A leucine on one helix of the target lay against a tryptophan, a tyrosine and a leucine of the binder. The target was a DUF1902 domain-containing protein from Myxococcus, and its partner was a helical minibinder of 89 residues. All structures and outcomes described here came from computation, with none measured in the laboratory.

Target sequence: MSTPNRSSLVHLSLQRALLGAIPSRLRAVTVRFDDTKVHFEAFFDGAIRDEDRETMSEVETELIADFPDDHEISHELIRLDPPALIPKDRAWVYYRQES

Starting binder sequence: RSLEERRRERRRAWALAYEFWEEFGDDPRAAMAEIERVARGSDNPEAREILRILLNGRFAAFVQGNPEDAQMYLLLFLADIIVRIRRAQ

Modelled complex:
């Protein structure tokens, strides 16, 4: 068995970190990364609540646990109400079903 | 839980995923069947959420495009279900 490539490791780690952390108001999670940095963006439907900030900070901590200490792990919370479109130029880790 | 406790838990999950690799090999149907059996056999809501995320269409498409990586993904998700069930007990 070979070690998963960098993209797969980042996706796997973030998908795992999101377990139990996806409220109905979360529209999408996207990720960008390089050799030492991982940054994810969480897009919310409606006002971003304090509990949303706490939950996504918890997701970041879970993500940090999968990477060496020399990595910079960060996130950003973005309000983007429907019908505004989630940016397509990013890697999507989670996308809420929208009709 | 502290960051160090989380890191220890992650190392255990990875170790368990490698043990599952020895058991299941490159057999994503068997791995997925075991995930479903364990998740549906538990009242743990986090285990049910793991199953929901795995059934998301984007993950299925990723698995089809990256079959070697996908098997380790599935086995790590199985490991994560077990770790979460054990933590709740």

In the starting model, that leucine, target Leu12, met Trp14 from the binder's first helix and Tyr73 and Leu76 from its fifth. Arginines near the binder's N-terminus formed salt bridges with target Glu58, Glu62, Asp66 and Asp69. Each round made one mutation in the current lead, the best design up to that point, and ranked the variant against it.

Round 1 made Tyr73→Phe in the binder's fifth helix, where the tyrosine had rested against target Leu12. The predicted effect was favorable for binding, and the variant became the current lead. Phe73 kept the Leu12 contact and also reached target Gln15 and Leu19. Elsewhere, binder Arg58 gained a backbone hydrogen bond with target Tyr95, binder Phe59 met target Ile22, and binder Arg10 bonded to the backbone of target Ser13. A hydroxyl is costly to bury without a partner, so its removal may have let the ring settle between the leucines.

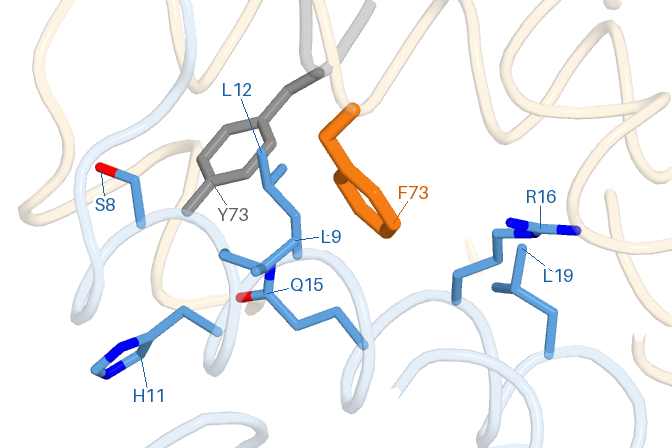
Tyr73→Phe beside target Leu12, Gln15 and Leu19, with the old side chain in gray, the new one in orange and target residues in blue. Dashes in these pictures mark polar contacts in a single prediction; only those that persist from model to model count as bonds in the text.

Round 2 tried Arg58→Tyr in a binder loop, where the arginine lay against target Tyr95 and shared a backbone hydrogen bond with it. With this mutation, the complex was expected to be far less stable, and Arg58 stayed. The variant could not be placed reliably on the target. One possible reason was that a broad, rigid ring did not fit where the two backbones came together.

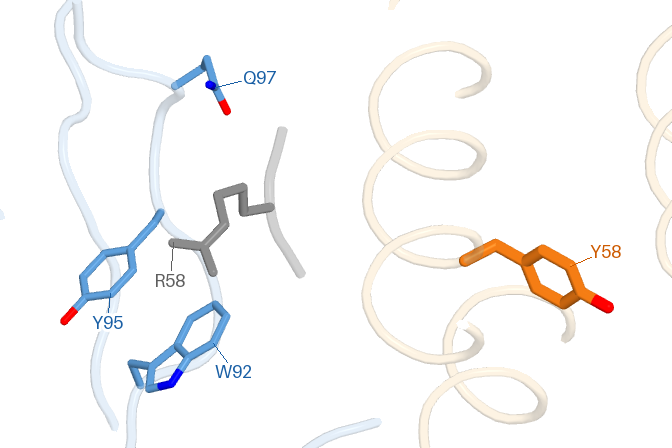
Arg58→Tyr, laid onto the earlier design's pose, near target Trp92, Tyr95 and Gln97.

Round 3 introduced Arg7→Ile in the binder's first helix. The arginine had touched target Ala65, hydrogen-bonded to the backbone of target Phe67 and formed a salt bridge with target Asp69. The computed consequence was greatly weakened binding, so the mutation was dropped. No dependable model of the complex emerged. Isoleucine is short and uncharged, and its side chain could supply neither polar interaction, which probably accounted for the loss.

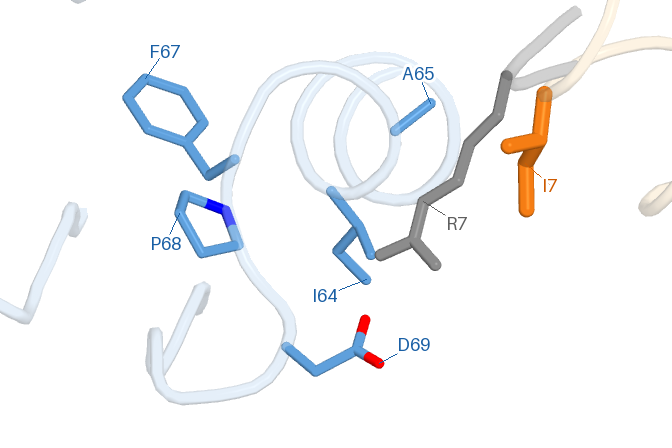
Arg7→Ile with target Ala65, Phe67 and Asp69.

Round 4 made Ala13→Ile in the same helix, at a residue that only grazed target Arg16. In essence, the mutation pushed predicted binding upward, and it was carried forward. The isoleucine likewise made only marginal contact with Arg16. Binder Asp80 came against target Leu19, while binder Arg10 lost its packing on target Glu62 and its hydrogen bonds to the backbones of target Ser13 and Glu62. These shifts did not clearly explain the gain.

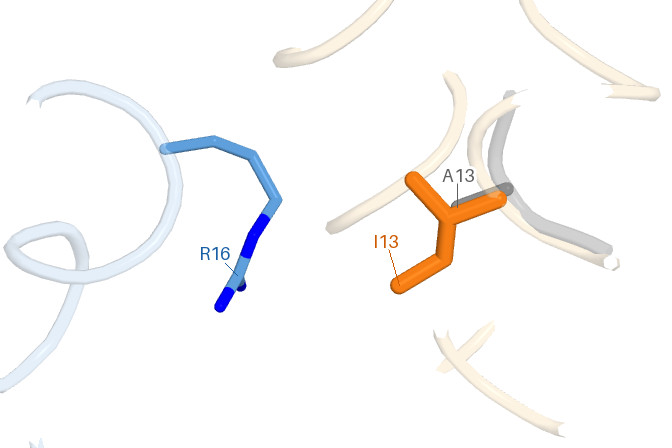
Ala13→Ile opposite target Arg16.

Round 5 tested Asp69→Ser in the binder's fifth helix, where the aspartate touched target Ser8 and hydrogen-bonded to it. For this variant, modelled binding deteriorated sharply, and the aspartate was retained. The serine touched target Leu12 instead of Ser8. Binder Phe62 gained a contact with target Gln15, but binder Ile53 left target Ile22, and the backbone hydrogen bonds from binder Arg58 and Ala60 to target Tyr95 and Gln15 disappeared. Such scattered losses suggested that the bond to Ser8 helped hold the whole binder in register.

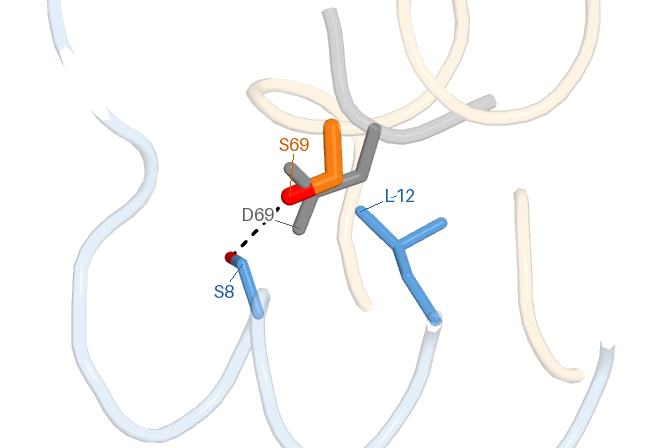
Binder Asp69→Ser near target Ser8 and Leu12.

Round 6 made Trp21→Ile in the binder's first helix, where the indole ring lay on target Met1. The predicted effect was strongly unfavorable for binding, and the current lead stood. The variant's position on the target was too uncertain to assign contacts. Isoleucine branches at its β-carbon, close to the backbone, a shape that may have strained the helix or reached Met1 poorly.

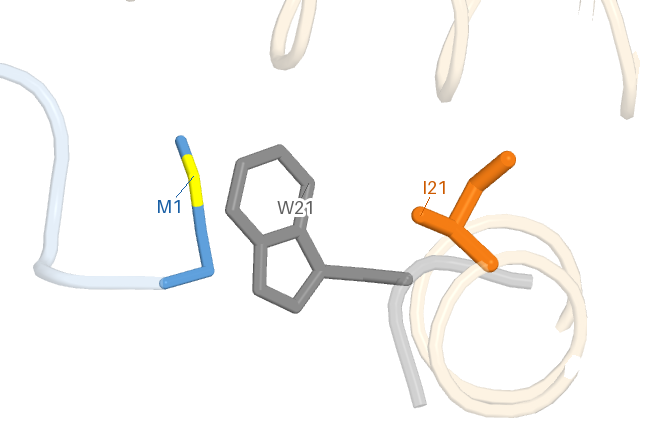
Trp21→Ile, laid onto the earlier design's pose, beside target Met1.

Round 7 tried Trp21→Val, again replacing the binder ring that touched target Met1. Once the binder acquired valine, the complex was computed to be much less stable, so tryptophan remained. Again there was no trustworthy bound arrangement. Valine is also β-branched, and it plausibly shared isoleucine's difficulty.

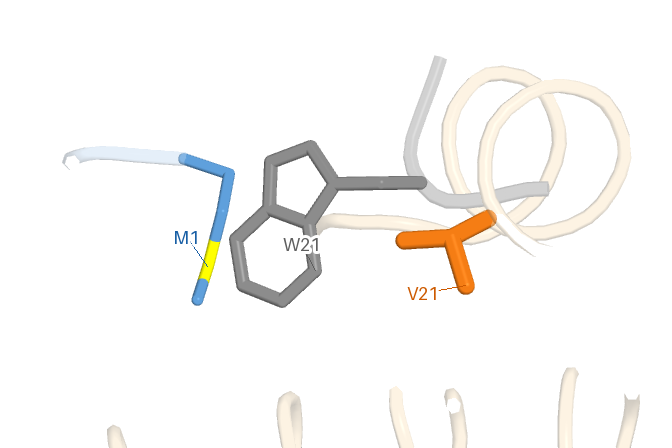
Trp21→Val, superimposed on the earlier design's pose, beside target Met1.

Round 8 introduced Arg6→Tyr in the binder's first helix. The arginine had formed salt bridges with target Glu58 and Glu62 and touched target Thr61. The predicted consequence was strengthened binding, and this variant became the current lead. Tyr6 hydrogen-bonded to Glu58 and lay across Glu58, Thr61 and Glu62, while binder Arg58 gained a contact with target Trp92. Exposed salt bridges often contribute little in water, and packing against the carbon atoms of these side chains may have been worth more.

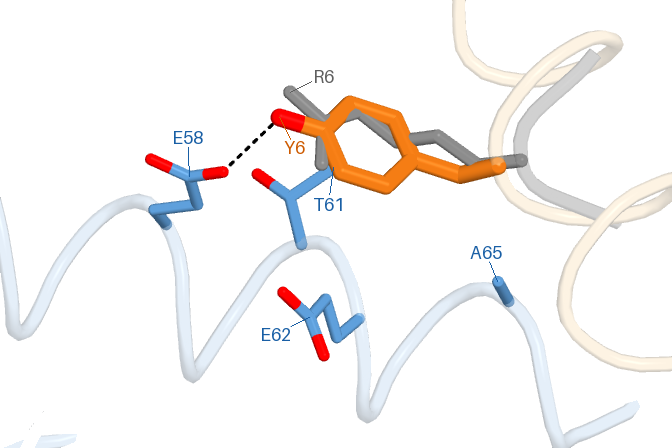
Arg6→Tyr with target Glu58, Thr61, Glu62 and Ala65.

Round 9 made Phe77→Ala in the binder's fifth helix, where the ring pressed on target Leu19. The mutation moved computed binding upward and was kept. Alanine scarcely reached Leu19, and contacts were lost between binder Ile50 and target Gly20 and between binder Asp80 and Leu19. The contacts alone did not explain the improvement, although removing the ring might have relieved crowding.

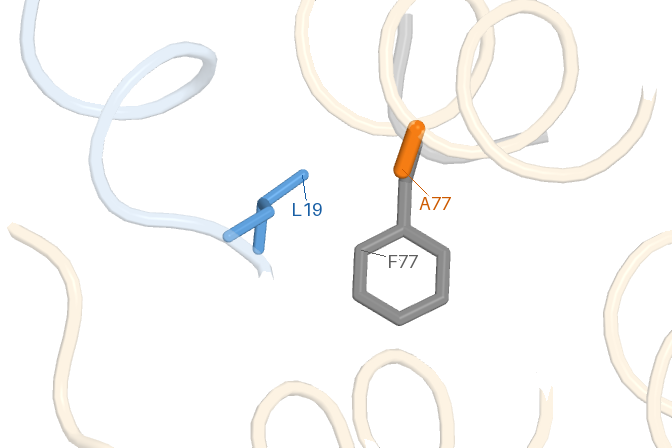
Phe77→Ala next to target Leu19.

Round 10 tested Tyr18→Phe in the binder's first helix, where the tyrosine by then only brushed target Met1 and Pro4. For this variant, predicted binding persisted almost unchanged, and the current lead was retained. Phenylalanine still brushed Met1. The hydroxyl apparently mattered little at the rim of the interface.

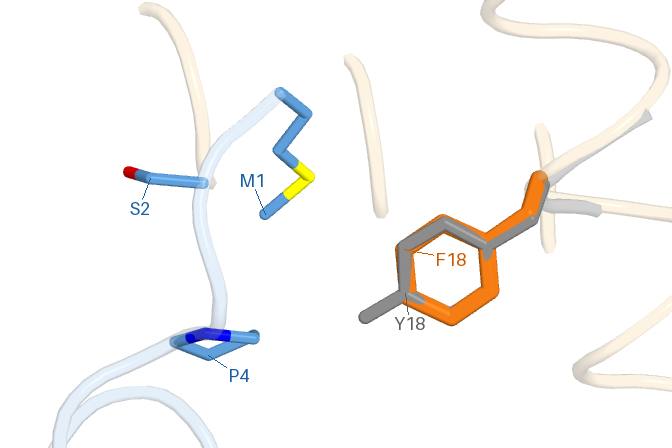
Tyr18→Phe near target Met1, Ser2 and Pro4.

Round 11 made Arg1→Lys at the binder's N-terminus, where the arginine formed a salt bridge with target Glu58. The modelled effect was about neutral for binding, and the mutation was not adopted. Lysine found no lasting partner, while binder Glu68 gained a hydrogen bond to target Ser2. A salt bridge from a presumably mobile chain end seemed to add little.

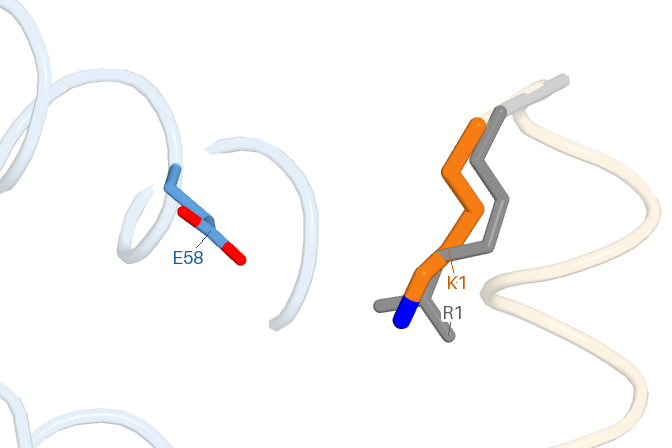
Arg1→Lys near target Glu58.

Round 12 tried Trp21→Arg at the binder's first-helix contact with target Met1. With arginine in place, the complex was expected to be about as stable as before, and tryptophan stayed. Arg21 lay against Met1 and hydrogen-bonded to the backbone of target Ser2, although binder Met72 lost its own contact with Met1. A long side chain without β-branching could apparently stand in for the indole where isoleucine and valine could not.

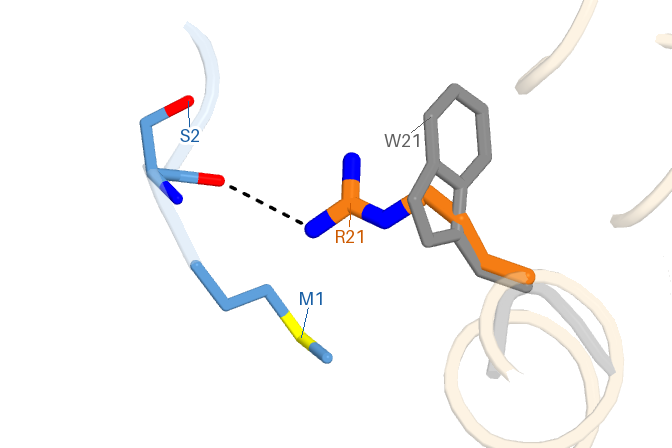
Trp21→Arg with target Met1 and Ser2.

Round 13 introduced Tyr6→Val in the binder's first helix, replacing the residue that hydrogen-bonded to target Glu58 and covered it along with Thr61 and Glu62. The computed consequence was roughly preserved binding, and Tyr6 remained. Valine touched Thr61 and Glu62 but not Glu58. Binder Arg1 gained a salt bridge with target Glu62, and binder Glu68 bonded to target Ser2. The tyrosine's hydrogen bond thus looked dispensable, leaving uncharged packing as the likelier advantage over arginine.

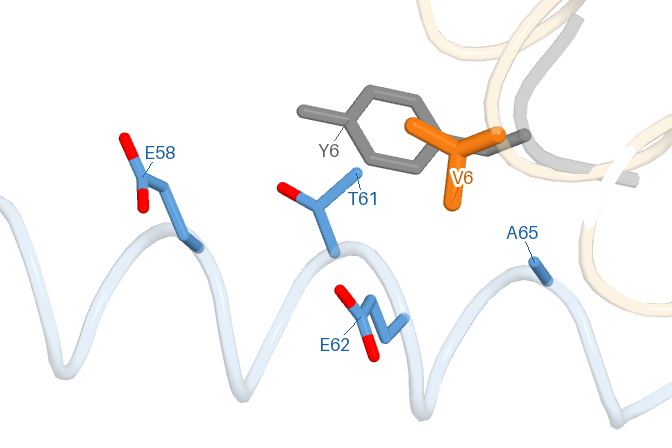
Tyr6→Val with target Glu58, Thr61, Glu62 and Ala65.

Round 14 made Met72→Leu in the binder's fifth helix, where the methionine spanned target Met1 and Leu12. The mutation pushed predicted binding neither up nor down to any real degree, and it was set aside. Leucine touched only Leu12, binder Trp14 lost its contact with that residue, and binder Glu68 bonded to target Ser2. Either hydrophobic side chain seemed adequate to cover Leu12.

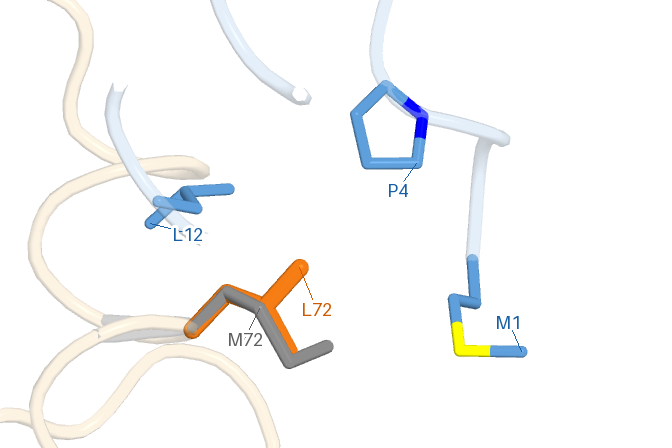
Met72→Leu among target Met1, Pro4 and Leu12.

Round 15 tested Arg58→Gly in the binder loop, where the arginine touched target Tyr95 and paired with its backbone. For the glycine variant, modelled binding stayed much the same, and the current lead was unchanged. The backbone hydrogen bond survived, although binder Gln64 lost its hydrogen bond to target Trp92 and binder Arg10 no longer packed against target Glu62. The position therefore appeared to work through its main chain, and tyrosine had more likely suffered from its shape than from the missing charge.

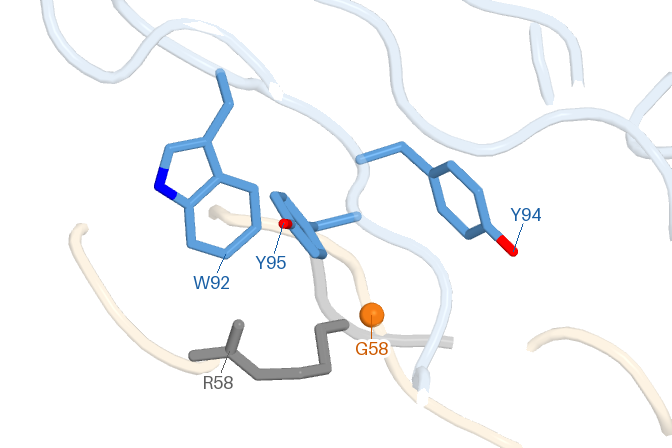
Arg58→Gly near target Trp92, Tyr94 and Tyr95.

Round 16 made Trp21→Met, replacing the binder's first-helix indole that rested on target Met1. The predicted effect was essentially neutral for binding, and tryptophan was kept. Met21 maintained the contact, while binder Met72 lost its hold on Met1. Methionine, like arginine, is long and well suited to helices, which supported the inference that reach and an unbranched β-carbon mattered more here than aromaticity.

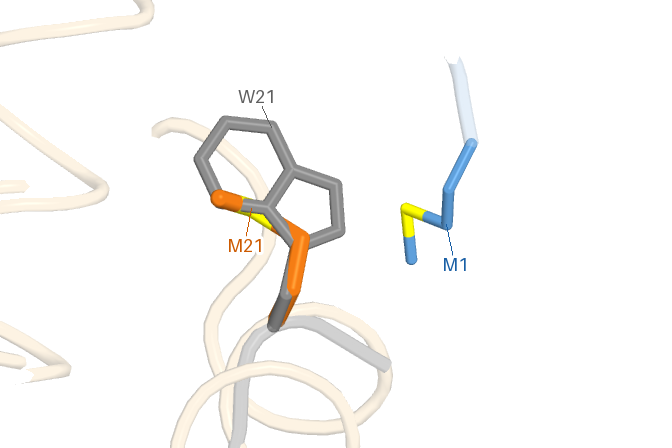
Trp21→Met beside target Met1.

Round 17 tried Glu49→Ile in the binder's third helix, where the glutamate just skimmed target Ile22. With this mutation, the complex was computed to be about as stable as before, so Glu49 stayed. Isoleucine made no persistent contact with the target, and its nonpolar surface presumably lay too far out to help.

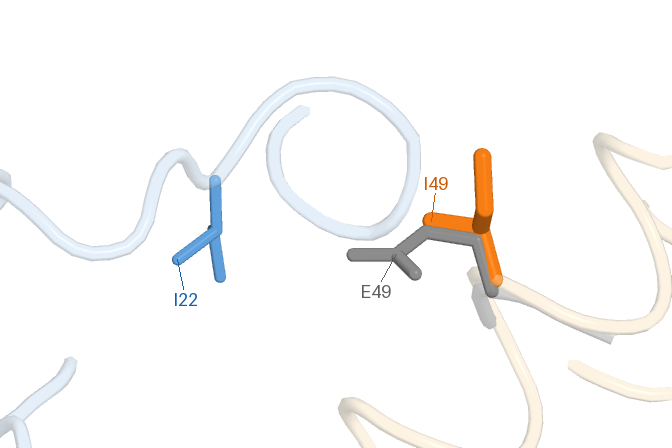
Glu49→Ile near target Ile22.

Round 18 introduced Gln64→Lys in the binder's fourth helix, where the glutamine lay against target Trp92 and hydrogen-bonded to it. The predicted consequence was largely preserved binding, and the mutation was not taken up. Lysine kept the packing without the hydrogen bond, which suggested that this bond contributed little.

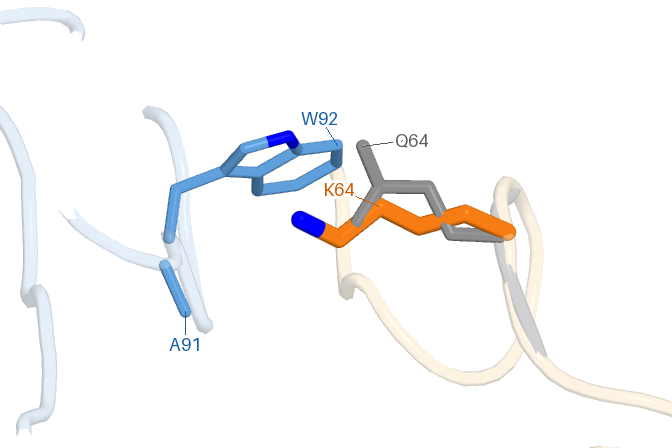
Gln64→Lys with target Ala91 and Trp92.

The best design overall was the lead from round 9, carrying Arg6→Tyr, Ala13→Ile, Tyr73→Phe and Phe77→Ala. It ranked far above the start in predicted binding, and its interface was modelled with confidence.

Final binder sequence: RSLEEYRRERRRIWALAYEFWEEFGDDPRAAMAEIERVARGSDNPEAREILRILLNGRFAAFVQGNPEDAQMFLLLALADIIVRIRRAQ

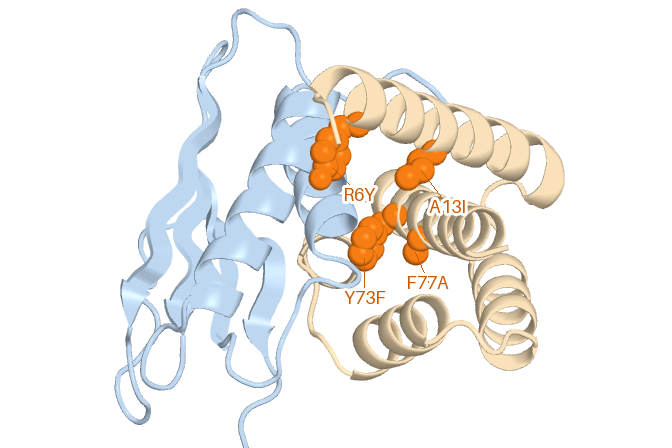
The whole final complex, with the target in pale blue, the binder in pale orange and the side chains that differ from the start as orange spheres.

Taken together, the predictions favored a binder that covered target Leu12, Gln15 and Leu19 with nonpolar side chains of suitable size. On the binder, this meant phenylalanine at position 73, methionine or leucine at 72, and a small alanine at 77. Binder Trp14, Ile50, Leu54 and Leu76 completed the patch but were never varied. Isoleucine was preferred to alanine at binder position 13, beside target Arg16, for reasons that remained unclear.

Along the target's acidic helix and the loop after it, the predictions favored an uncharged packing residue, tyrosine or valine, at binder position 6, and an arginine at 7 to reach target Phe67 and Asp69. At the target's strand, the best model relied on backbone hydrogen bonds from binder positions 58 and 60 to target Tyr95 and Val93. Near the target's N-terminus, the preferred arrangement had binder Asp69 bonded to target Ser8 and a long side chain at binder position 21, whether tryptophan, arginine or methionine, against target Met1. Binder positions 1, 18, 49 and 64 each tolerated the substitution tried. The binder changes to avoid, according to the predictions, were β-branched residues at 21, tyrosine at 58, and shorter replacements that gave up the polar contacts of Arg7 or Asp69.